# Reshaping a three-helix face against the ribonuclease P protein

## The two chains and the site

The target is the protein component of ribonuclease P from Bacteroidales, part of the enzyme that trims the leader from precursor tRNA. The binder is a 68-residue minibinder.

Target sequence: MSILYTDACSKLISSERKPSMFKFRKAERLCSKKQIELLFEGGASKSMTAFPLRAVFRFIPNEAVQNNKKAELINNNVNTVDAQVQLLISVPKKFFKRAVKRNRIKRQIREAFRKNRSLLNTVLTSYKDKQLLIAMIWLDDKLYSSIQIEQRVCHLMKRIGEVEI

Starting binder sequence: SYFEAAIYFAEEYEIEDEDELIYILFLFFELEKGESDEDFEEFLSKIDDGTYRAIRYFFKRYIRRILR

Co-folded model of the target and the binder:
Amino acid sequence: MSILYTDACSKLISSERKPSMFKFRKAERLCSKKQIELLFEGGASKSMTAFPLRAVFRFIPNEAVQNNKKAELINNNVNTVDAQVQLLISVPKKFFKRAVKRNRIKRQIREAFRKNRSLLNTVLTSYKDKQLLIAMIWLDDKLYSSIQIEQRVCHLMKRIGEVEI
Amino acid sequence: SYFEAAIYFAEEYEIEDEDELIYILFLFFELEKGESDEDFEEFLSKIDDGTYRAIRYFFKRYIRRILR
């Protein structure tokens, strides 16, 4: 065990803990932080791999995520399927120290997702009162071509589209 | 919960970068599920041996304390 791990445990025992939920419970940050909490808490989410990507995803009721935004969207009078899917991307510094490379990978994943959004149409139409949250985590220290990344993103999106709720 | 443990871990180690925070939350989530395939479980144990072991040890101690 590392000295860091032992030191962290000692601080917790001393009862000098900071409120851990403070950063996730402020109303001004609820949309993003609430989505992260819903995705990773309680084991309700599913996960699957298309190396080097791993996806964690969950279907949630629309009201659970957008209550504070519904008054504004109603005024705009726009029905859009795009609000039904939220994508979070993580490219940890462990795999790429340079922000330029991490941002390149994120852009490649977003582009692949946007080009292939229709792969989710059937499942989203079947569950139109639900919202789909997806996190994609990058797990390799090598760069991939846009075609290679698109293949992995499409594979994940197809499998997500086949899930029974 | 594993999510609360991950937040305490991130605060203790002063992890504020969003990519790193999501990665820590992801590792704790996968540890909680316990149903990772063998290749991914082996990968998790190798990606940062000290950090992964620290997460498993920290979670076990955290759970004992908050449960009773």

Every structure and every verdict on binding here was computed, and none was measured at the bench.

The site on the target has a greasy center and charged edges. F40, V56, I137 and L139 offer hydrophobic surface, with F95 nearby. Around them sit the basic residues K93, K94, K106 and R54, and on one helix the acidic residues E37 and E41. The starting binder laid its second helix across this center, with F26 and F29 on the greasy surface and acidic D19, E20 and E30 near the target's basic groups. Its first helix ran past E37 and E41, and its third put F40 and F43 near the target's L139.

Each candidate below is compared with the incumbent, the best design up to that point.

## The head of helix 2 and the tip of helix 1

The first candidate carried E20D, near the start of the binder's helix 2. E20 packed against the target's P92 and K93, and its side chain hydrogen-bonded to the backbone of K93. The mutation kept the negative charge but shortened the side chain. Predicted binding was stronger, and D20 was carried forward in the new incumbent. D20 kept the bond to K93's backbone and gave up P92, while the neighboring D19 gained a side-chain bond to the backbone of the target's V91. The shorter acid probably sat more comfortably beside the lysine, though the whole pose also moved.

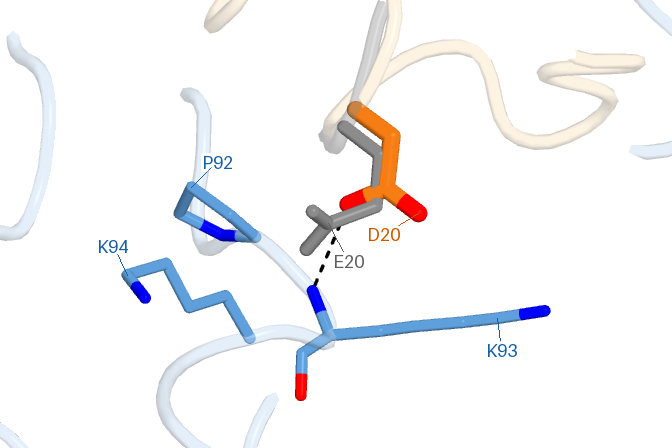
Close-up of E20D, with the old side chain in gray, the new one in orange and the target's P92, K93 and K94 in blue. In every panel, a dashed line is a polar contact in that particular model; the discussion ignores those that don't recur across predictions.

Next came S1M, at the binder's first residue, where S1 made only slight contact with the target's E41. This candidate was predicted to bind about as well as the incumbent, which stayed in place. M1 found no lasting contact of its own. A position this marginal probably has little to lose or gain.

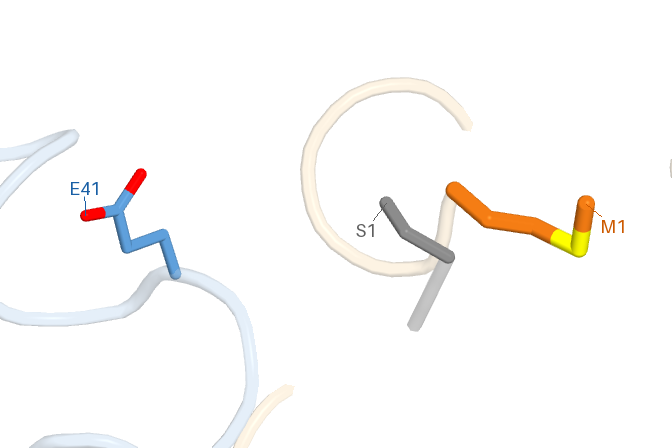
Close-up of S1M, with the target's E41.

The F3L mutation lay close by on helix 1. F3 packed on the target's I36, E37 and E41, so leucine meant a smaller, non-aromatic side chain in the same place. The candidate was a better predicted binder, and L3 joined D20 in the incumbent. L3 touched K33 and E37, and its backbone now hydrogen-bonded to E41, as did that of the binder's Y2. Those backbone bonds are the likeliest source of the gain, although a shift in pose again blurs the cause.

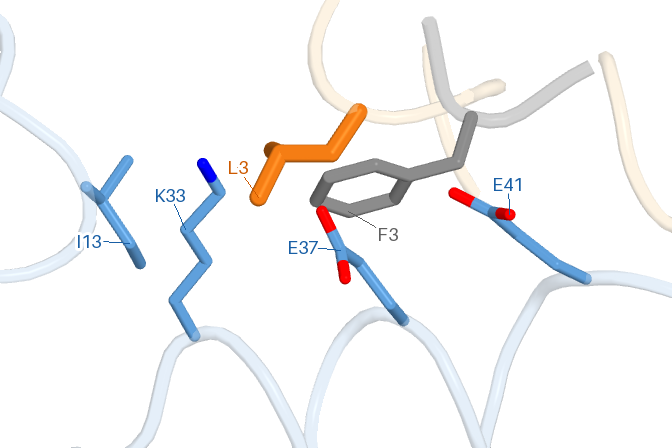
Close-up of F3L, with the target's I13, K33, E37 and E41.

## The tail of helix 2 and the face of helix 3

Two mutations arrived together in K33R and S36M, toward the end of helix 2. The binder's K33 hydrogen-bonded through its side chain to the backbone of the target's S45, while S36 only grazed R54. Predicted binding was weaker, so the incumbent was kept. Neither R33 nor M36 held a steady contact, and the binder's D49 lost its salt bridge with the target's K94. Losing the bond to S45 may have contributed, but the pair cannot show which mutation mattered.

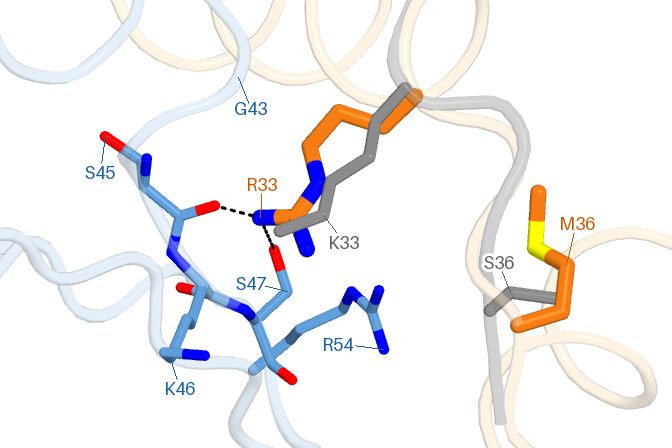
Close-up of K33R and S36M, with the target's G43, S45, K46, S47 and R54.

Another pair joined Y2I on helix 1 to F43K on helix 3. Y2 packed on the target's E41 and bonded to it through its backbone; F43 packed on F51, F95 and L139. The result was a poorer predicted binder than the incumbent. I2 kept both of its links to E41, whereas K43 touched only F51. A charged lysine is a poor match for greasy F95 and L139, which makes it the likelier culprit, though not a proven one.

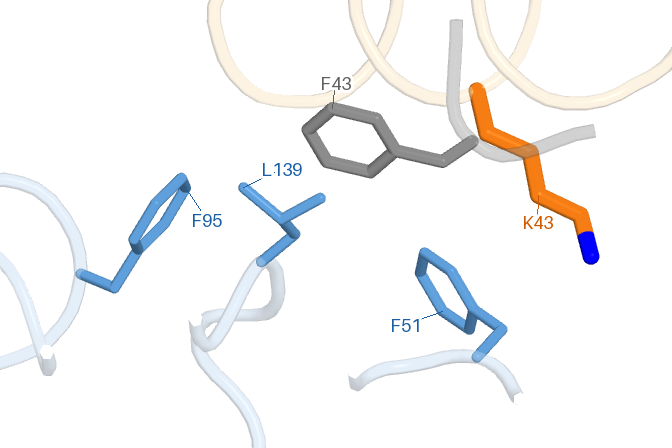
Close-up of F43K, with the target's F51, F95 and L139.

Position 43 changed again in a candidate that combined A10W with F43L. A10, on helix 1, made slight contact with the target's M21, and F43 had the aromatic and leucine neighbors just described. This time predicted binding was much weaker, and the incumbent stood. L43 still packed on L139 and F51, and also met T49 and R54, while W10 found no steady partner. Y2 lost its hold on E41. Bulky tryptophan may have disturbed helix 1, but the pair leaves that unproven.

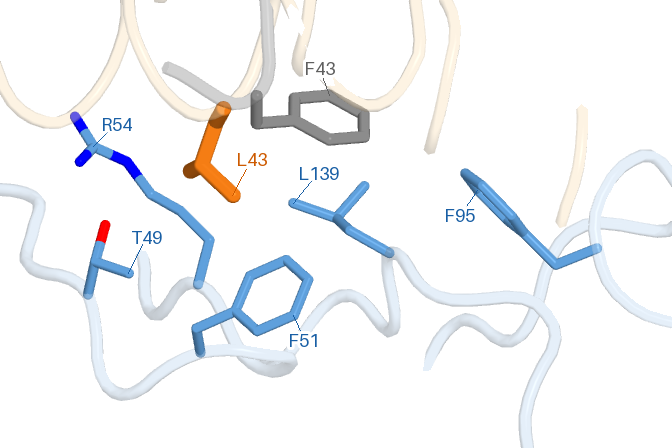
Close-up of F43L, with the target's T49, F51, R54, F95 and L139.

K33R then appeared alone, exchanging one positively charged side chain for a larger one where K33 bonded to the backbone of the target's S45. The candidate was a poorer predicted binder and was not adopted. R33 actually kept that bond and added contacts with G43 and S47, but it also brought its positive charge close to the target's R54. Repulsion between like charges is a possible cost, and it would have to outweigh the extra contacts.

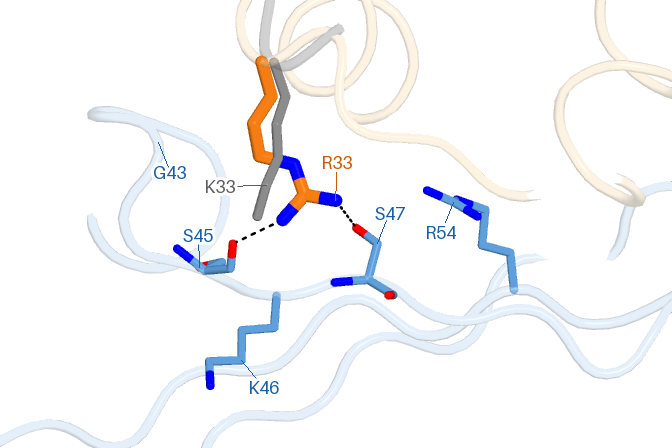
Close-up of K33R on its own, with the target's G43, S45, K46, S47 and R54.

## Along helix 2, with a return to helix 1

D19Y and L21F altered the head of helix 2 together. D19 was well connected: its backbone bonded to the target's S90, its side chain bonded to the backbone of V91, and its charge paired with K106. L21 lay lightly against the target's M21 and F24. Predicted binding fell sharply, leaving the incumbent unchanged. Y19 kept the backbone bond to S90 and packed on I89 and K106, while F21 moved to A27. Tyrosine has no negative charge to pair with K106, a plausible major loss, although L21F may have added to it.

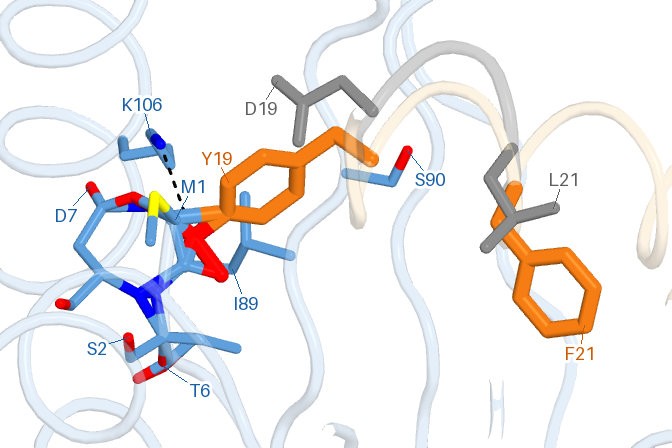
Close-up of D19Y and L21F, with the target's M1, S2, T6, D7, I89, S90 and K106.

Back on helix 1, L3Y replaced the leucine that packed on the target's K33 and E37 and bonded through its backbone to E41. Tyrosine restored an aromatic ring and added a hydroxyl. Against the incumbent, this was a poorer predicted binder, and L3 stayed. Y3 touched only E37. The missing backbone bond to E41 is the simplest explanation, though contacts farther away, including the salt bridge between the binder's D49 and the target's K94, were lost too.

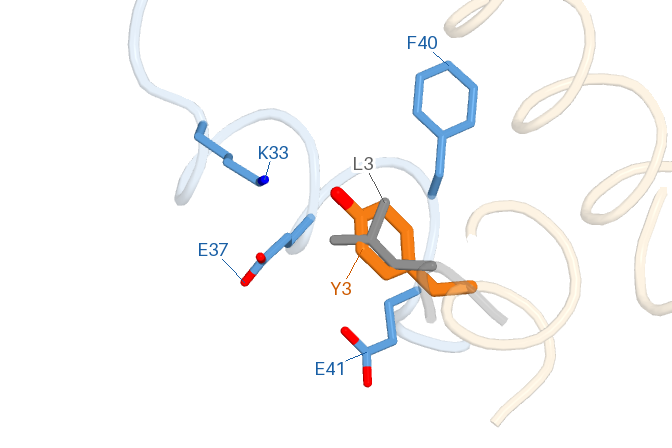
Close-up of L3Y, with the target's K33, E37, F40 and E41.

F29M reached the middle of helix 2, where F29 packed on the target's F40, G43, S45 and V56. Methionine is also hydrophobic, but slim and flexible rather than flat and aromatic. The candidate was predicted to bind less well, so F29 was retained. M29 still met F40 and V56 but exchanged G43 and S45 for G42, and the backbone bonds from Y2 and L3 to E41 disappeared. Methionine probably filled the space less completely than the ring.

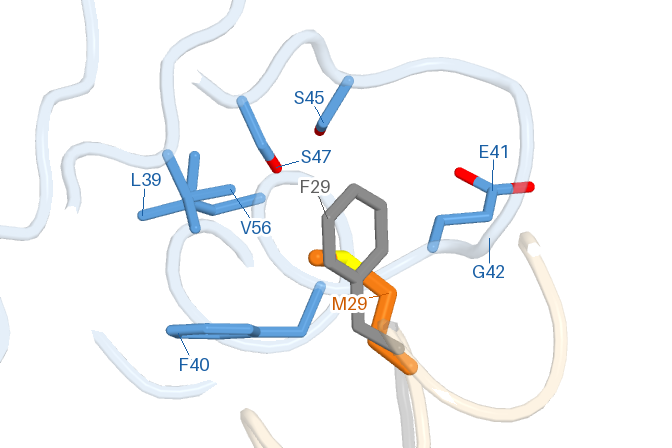
Close-up of F29M, with the target's L39, F40, E41, G42, S45, S47 and V56.

One residue along, E30Y removed an acid that formed a salt bridge with the target's R54 and a hydrogen bond with S47. Here too the prediction was weaker binding, and the incumbent held. Y30 only brushed R54. An uncharged tyrosine cannot replace the salt bridge, which probably explains much of the loss.

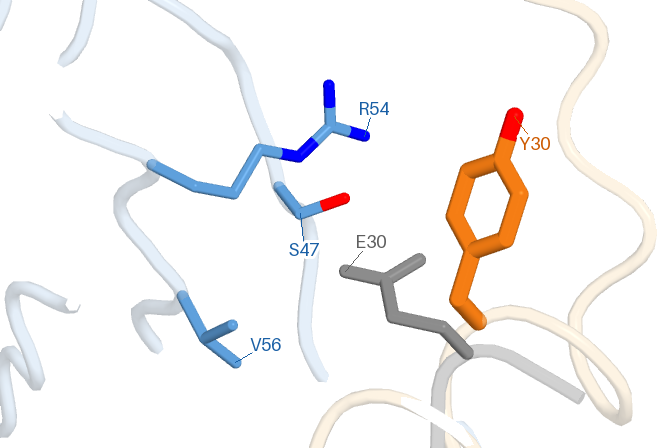
Close-up of E30Y, with the target's S47, R54 and V56.

## Helix 3 and its neighbors

F43L was now tried by itself, where F43 packed on the target's F51, F95 and L139. The change kept the position hydrophobic while removing the ring. Predicted binding was weaker than the incumbent's, and F43 remained. L43 reached only F51. The binder's I47 picked up F95 and L139, but the backbone bonds to E41 were lost. Leucine was probably too small to cover what the phenylalanine had covered.

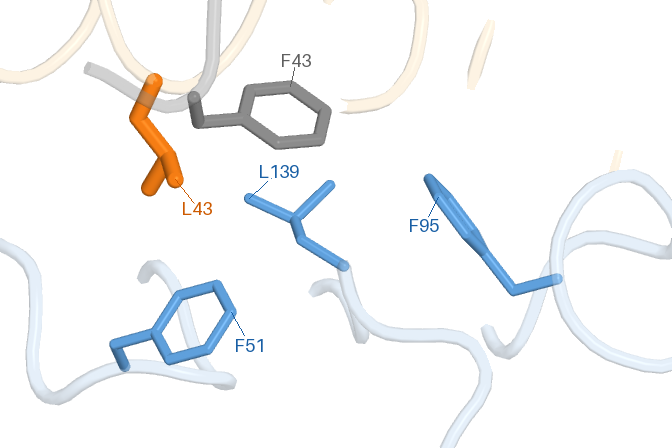
Close-up of F43L on its own, with the target's F51, F95 and L139.

The next candidate paired E16D, in the loop before helix 2, with K33G. E16 lightly touched the target's S20 and M21; K33 still held the backbone of S45. The outcome was a far poorer predicted binder, and the incumbent was unchanged. The modelling settled on no trustworthy arrangement, so there are no new contacts to interpret. Glycine has no side chain to reach S45 and tends to loosen helices, which may be why, but E16D was present as well.

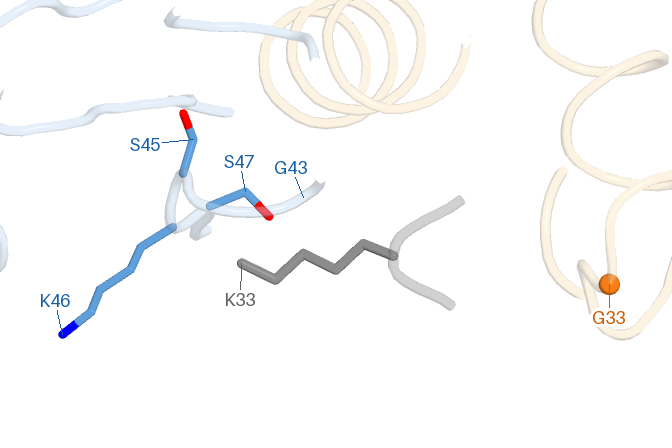
Close-up of K33G, with the target's G43, S45, K46 and S47.

L3Y returned, now accompanied by F40T on helix 3. L3 packed on the target's K33 and E37 and bonded to E41 through its backbone, while the binder's F40 packed on R54 and L139. Together the mutations gave stronger predicted binding, and both Y3 and T40 entered the incumbent beside D20. Y3 kept all of L3's contacts and added I36. T40 made only slight contact with S47 and R54, but the binder's D39 now formed a salt bridge with R54. The smaller threonine may have made room for that pairing. L3Y alone had done worse, so the gain depended on F40T or on the combination; F40T was never tried alone.

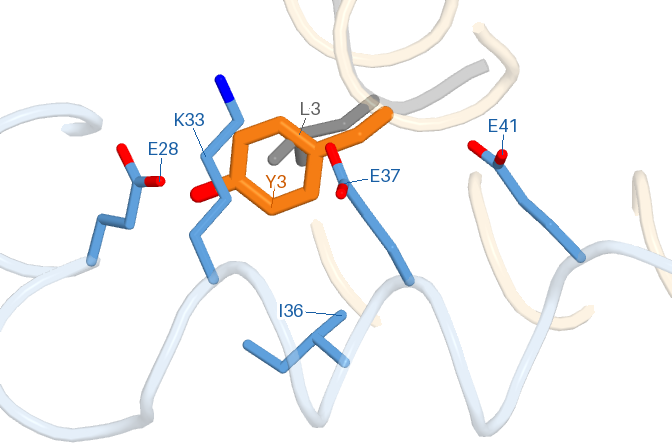
Close-up of L3Y, with the target's E28, K33, I36, E37 and E41.

Against this incumbent, F43K was tested singly. F43 now packed on the target's R54 and L139. The candidate was a far poorer predicted binder and was set aside. K43 touched only F51, and Y2 lost its contacts with E41. Lysine's positive charge suits neither greasy L139 nor positively charged R54, a likely reason for the drop.

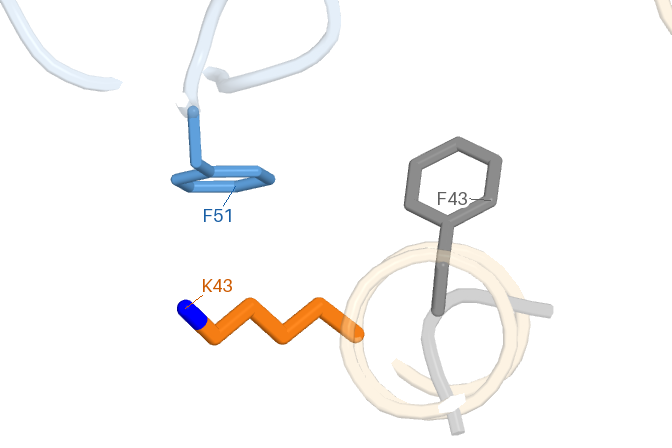
Close-up of F43K on its own, with the target's F51.

Y2I and F43K were then combined again, with Y2 holding E41 and F43 on R54 and L139. Predicted binding was once more much weaker, and the incumbent survived. I2 only skimmed F40 and E41, K43 touched F51, and Y3 lost its backbone bond to E41. Since F43K alone had also caused a large drop, it probably accounts for much of this one; any share due to Y2I cannot be separated.

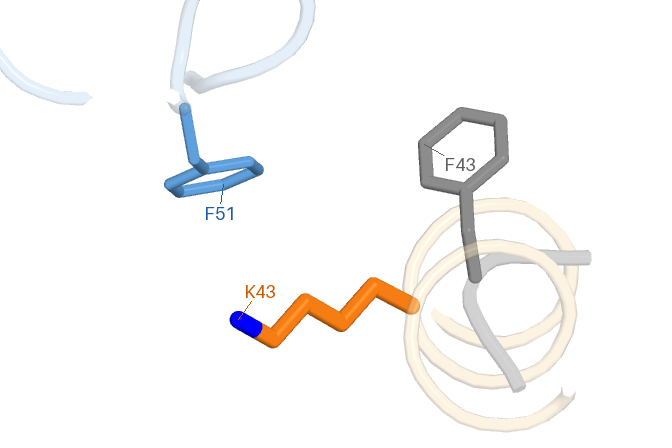
Close-up of F43K from the pair with Y2I, with the target's F51.

K33R was also tested in this newer setting, where K33 still bonded to the backbone of the target's S45. It was again a poorer predicted binder, and lysine stayed. R33 made the same bond, with no close approach to R54 this time. The contacts therefore do not explain the loss, and repulsion cannot be taken as the general reason.

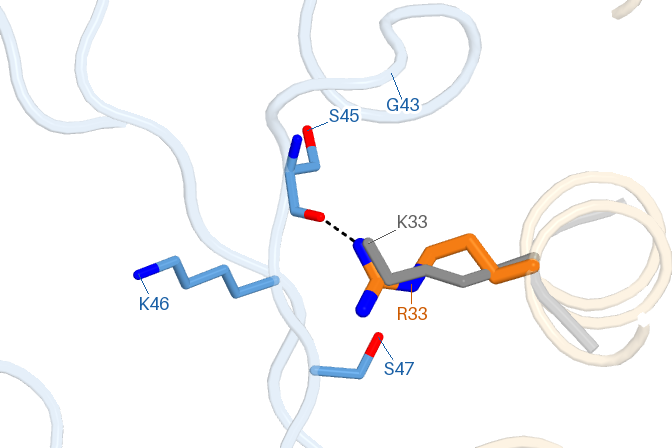
Close-up of K33R in the later incumbent, with the target's G43, S45, K46 and S47.

The best design was therefore the incumbent carrying E20D, F3Y (reached by way of leucine) and F40T. It was a far better predicted binder than the starting design.

Final binder sequence: SYYEAAIYFAEEYEIEDEDDLIYILFLFFELEKGESDEDTEEFLSKIDDGTYRAIRYFFKRYIRRILR

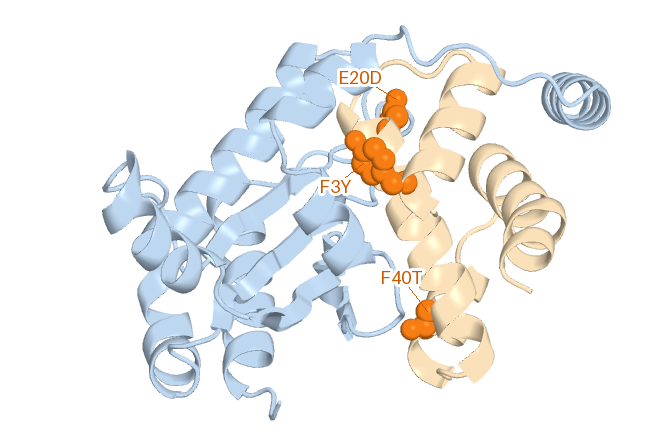
The whole final complex, with the target in pale blue, the binder in pale orange and the side chains that differ from the start as orange spheres.

## What this target wants from a binder

The predictions favor acids at the head of helix 2. D20 did better than glutamate beside the target's K93. D19 pairs with K106, and replacing it with tyrosine, alongside L21F, brought a large predicted loss. Farther along, E30 is best left acidic to face R54.

The greasy center calls for aromatic side chains. At position 29, phenylalanine was favored over methionine. At position 43 it was favored over leucine and, more strongly, over lysine. I22 and F26 also cover this surface, but neither was varied.

K33 should stay lysine. Arginine was predicted to be weaker even when it kept the bond to S45, for reasons still unclear, and glycine fared much worse in a pair.

On helix 1, the aim is to keep the backbone near the target's E41. The best side chain at position 3 depends on its surroundings: leucine was favored while position 40 was phenylalanine, and tyrosine succeeded alongside T40. Threonine at 40 is promising but was never isolated. Position 1 seems free to vary, while a bulky residue at position 10 is a risk seen only in combination.

Above all, the predictions favor matching charge at the edges, keeping aromatic rings over the center, and avoiding positive charge near R54 and L139.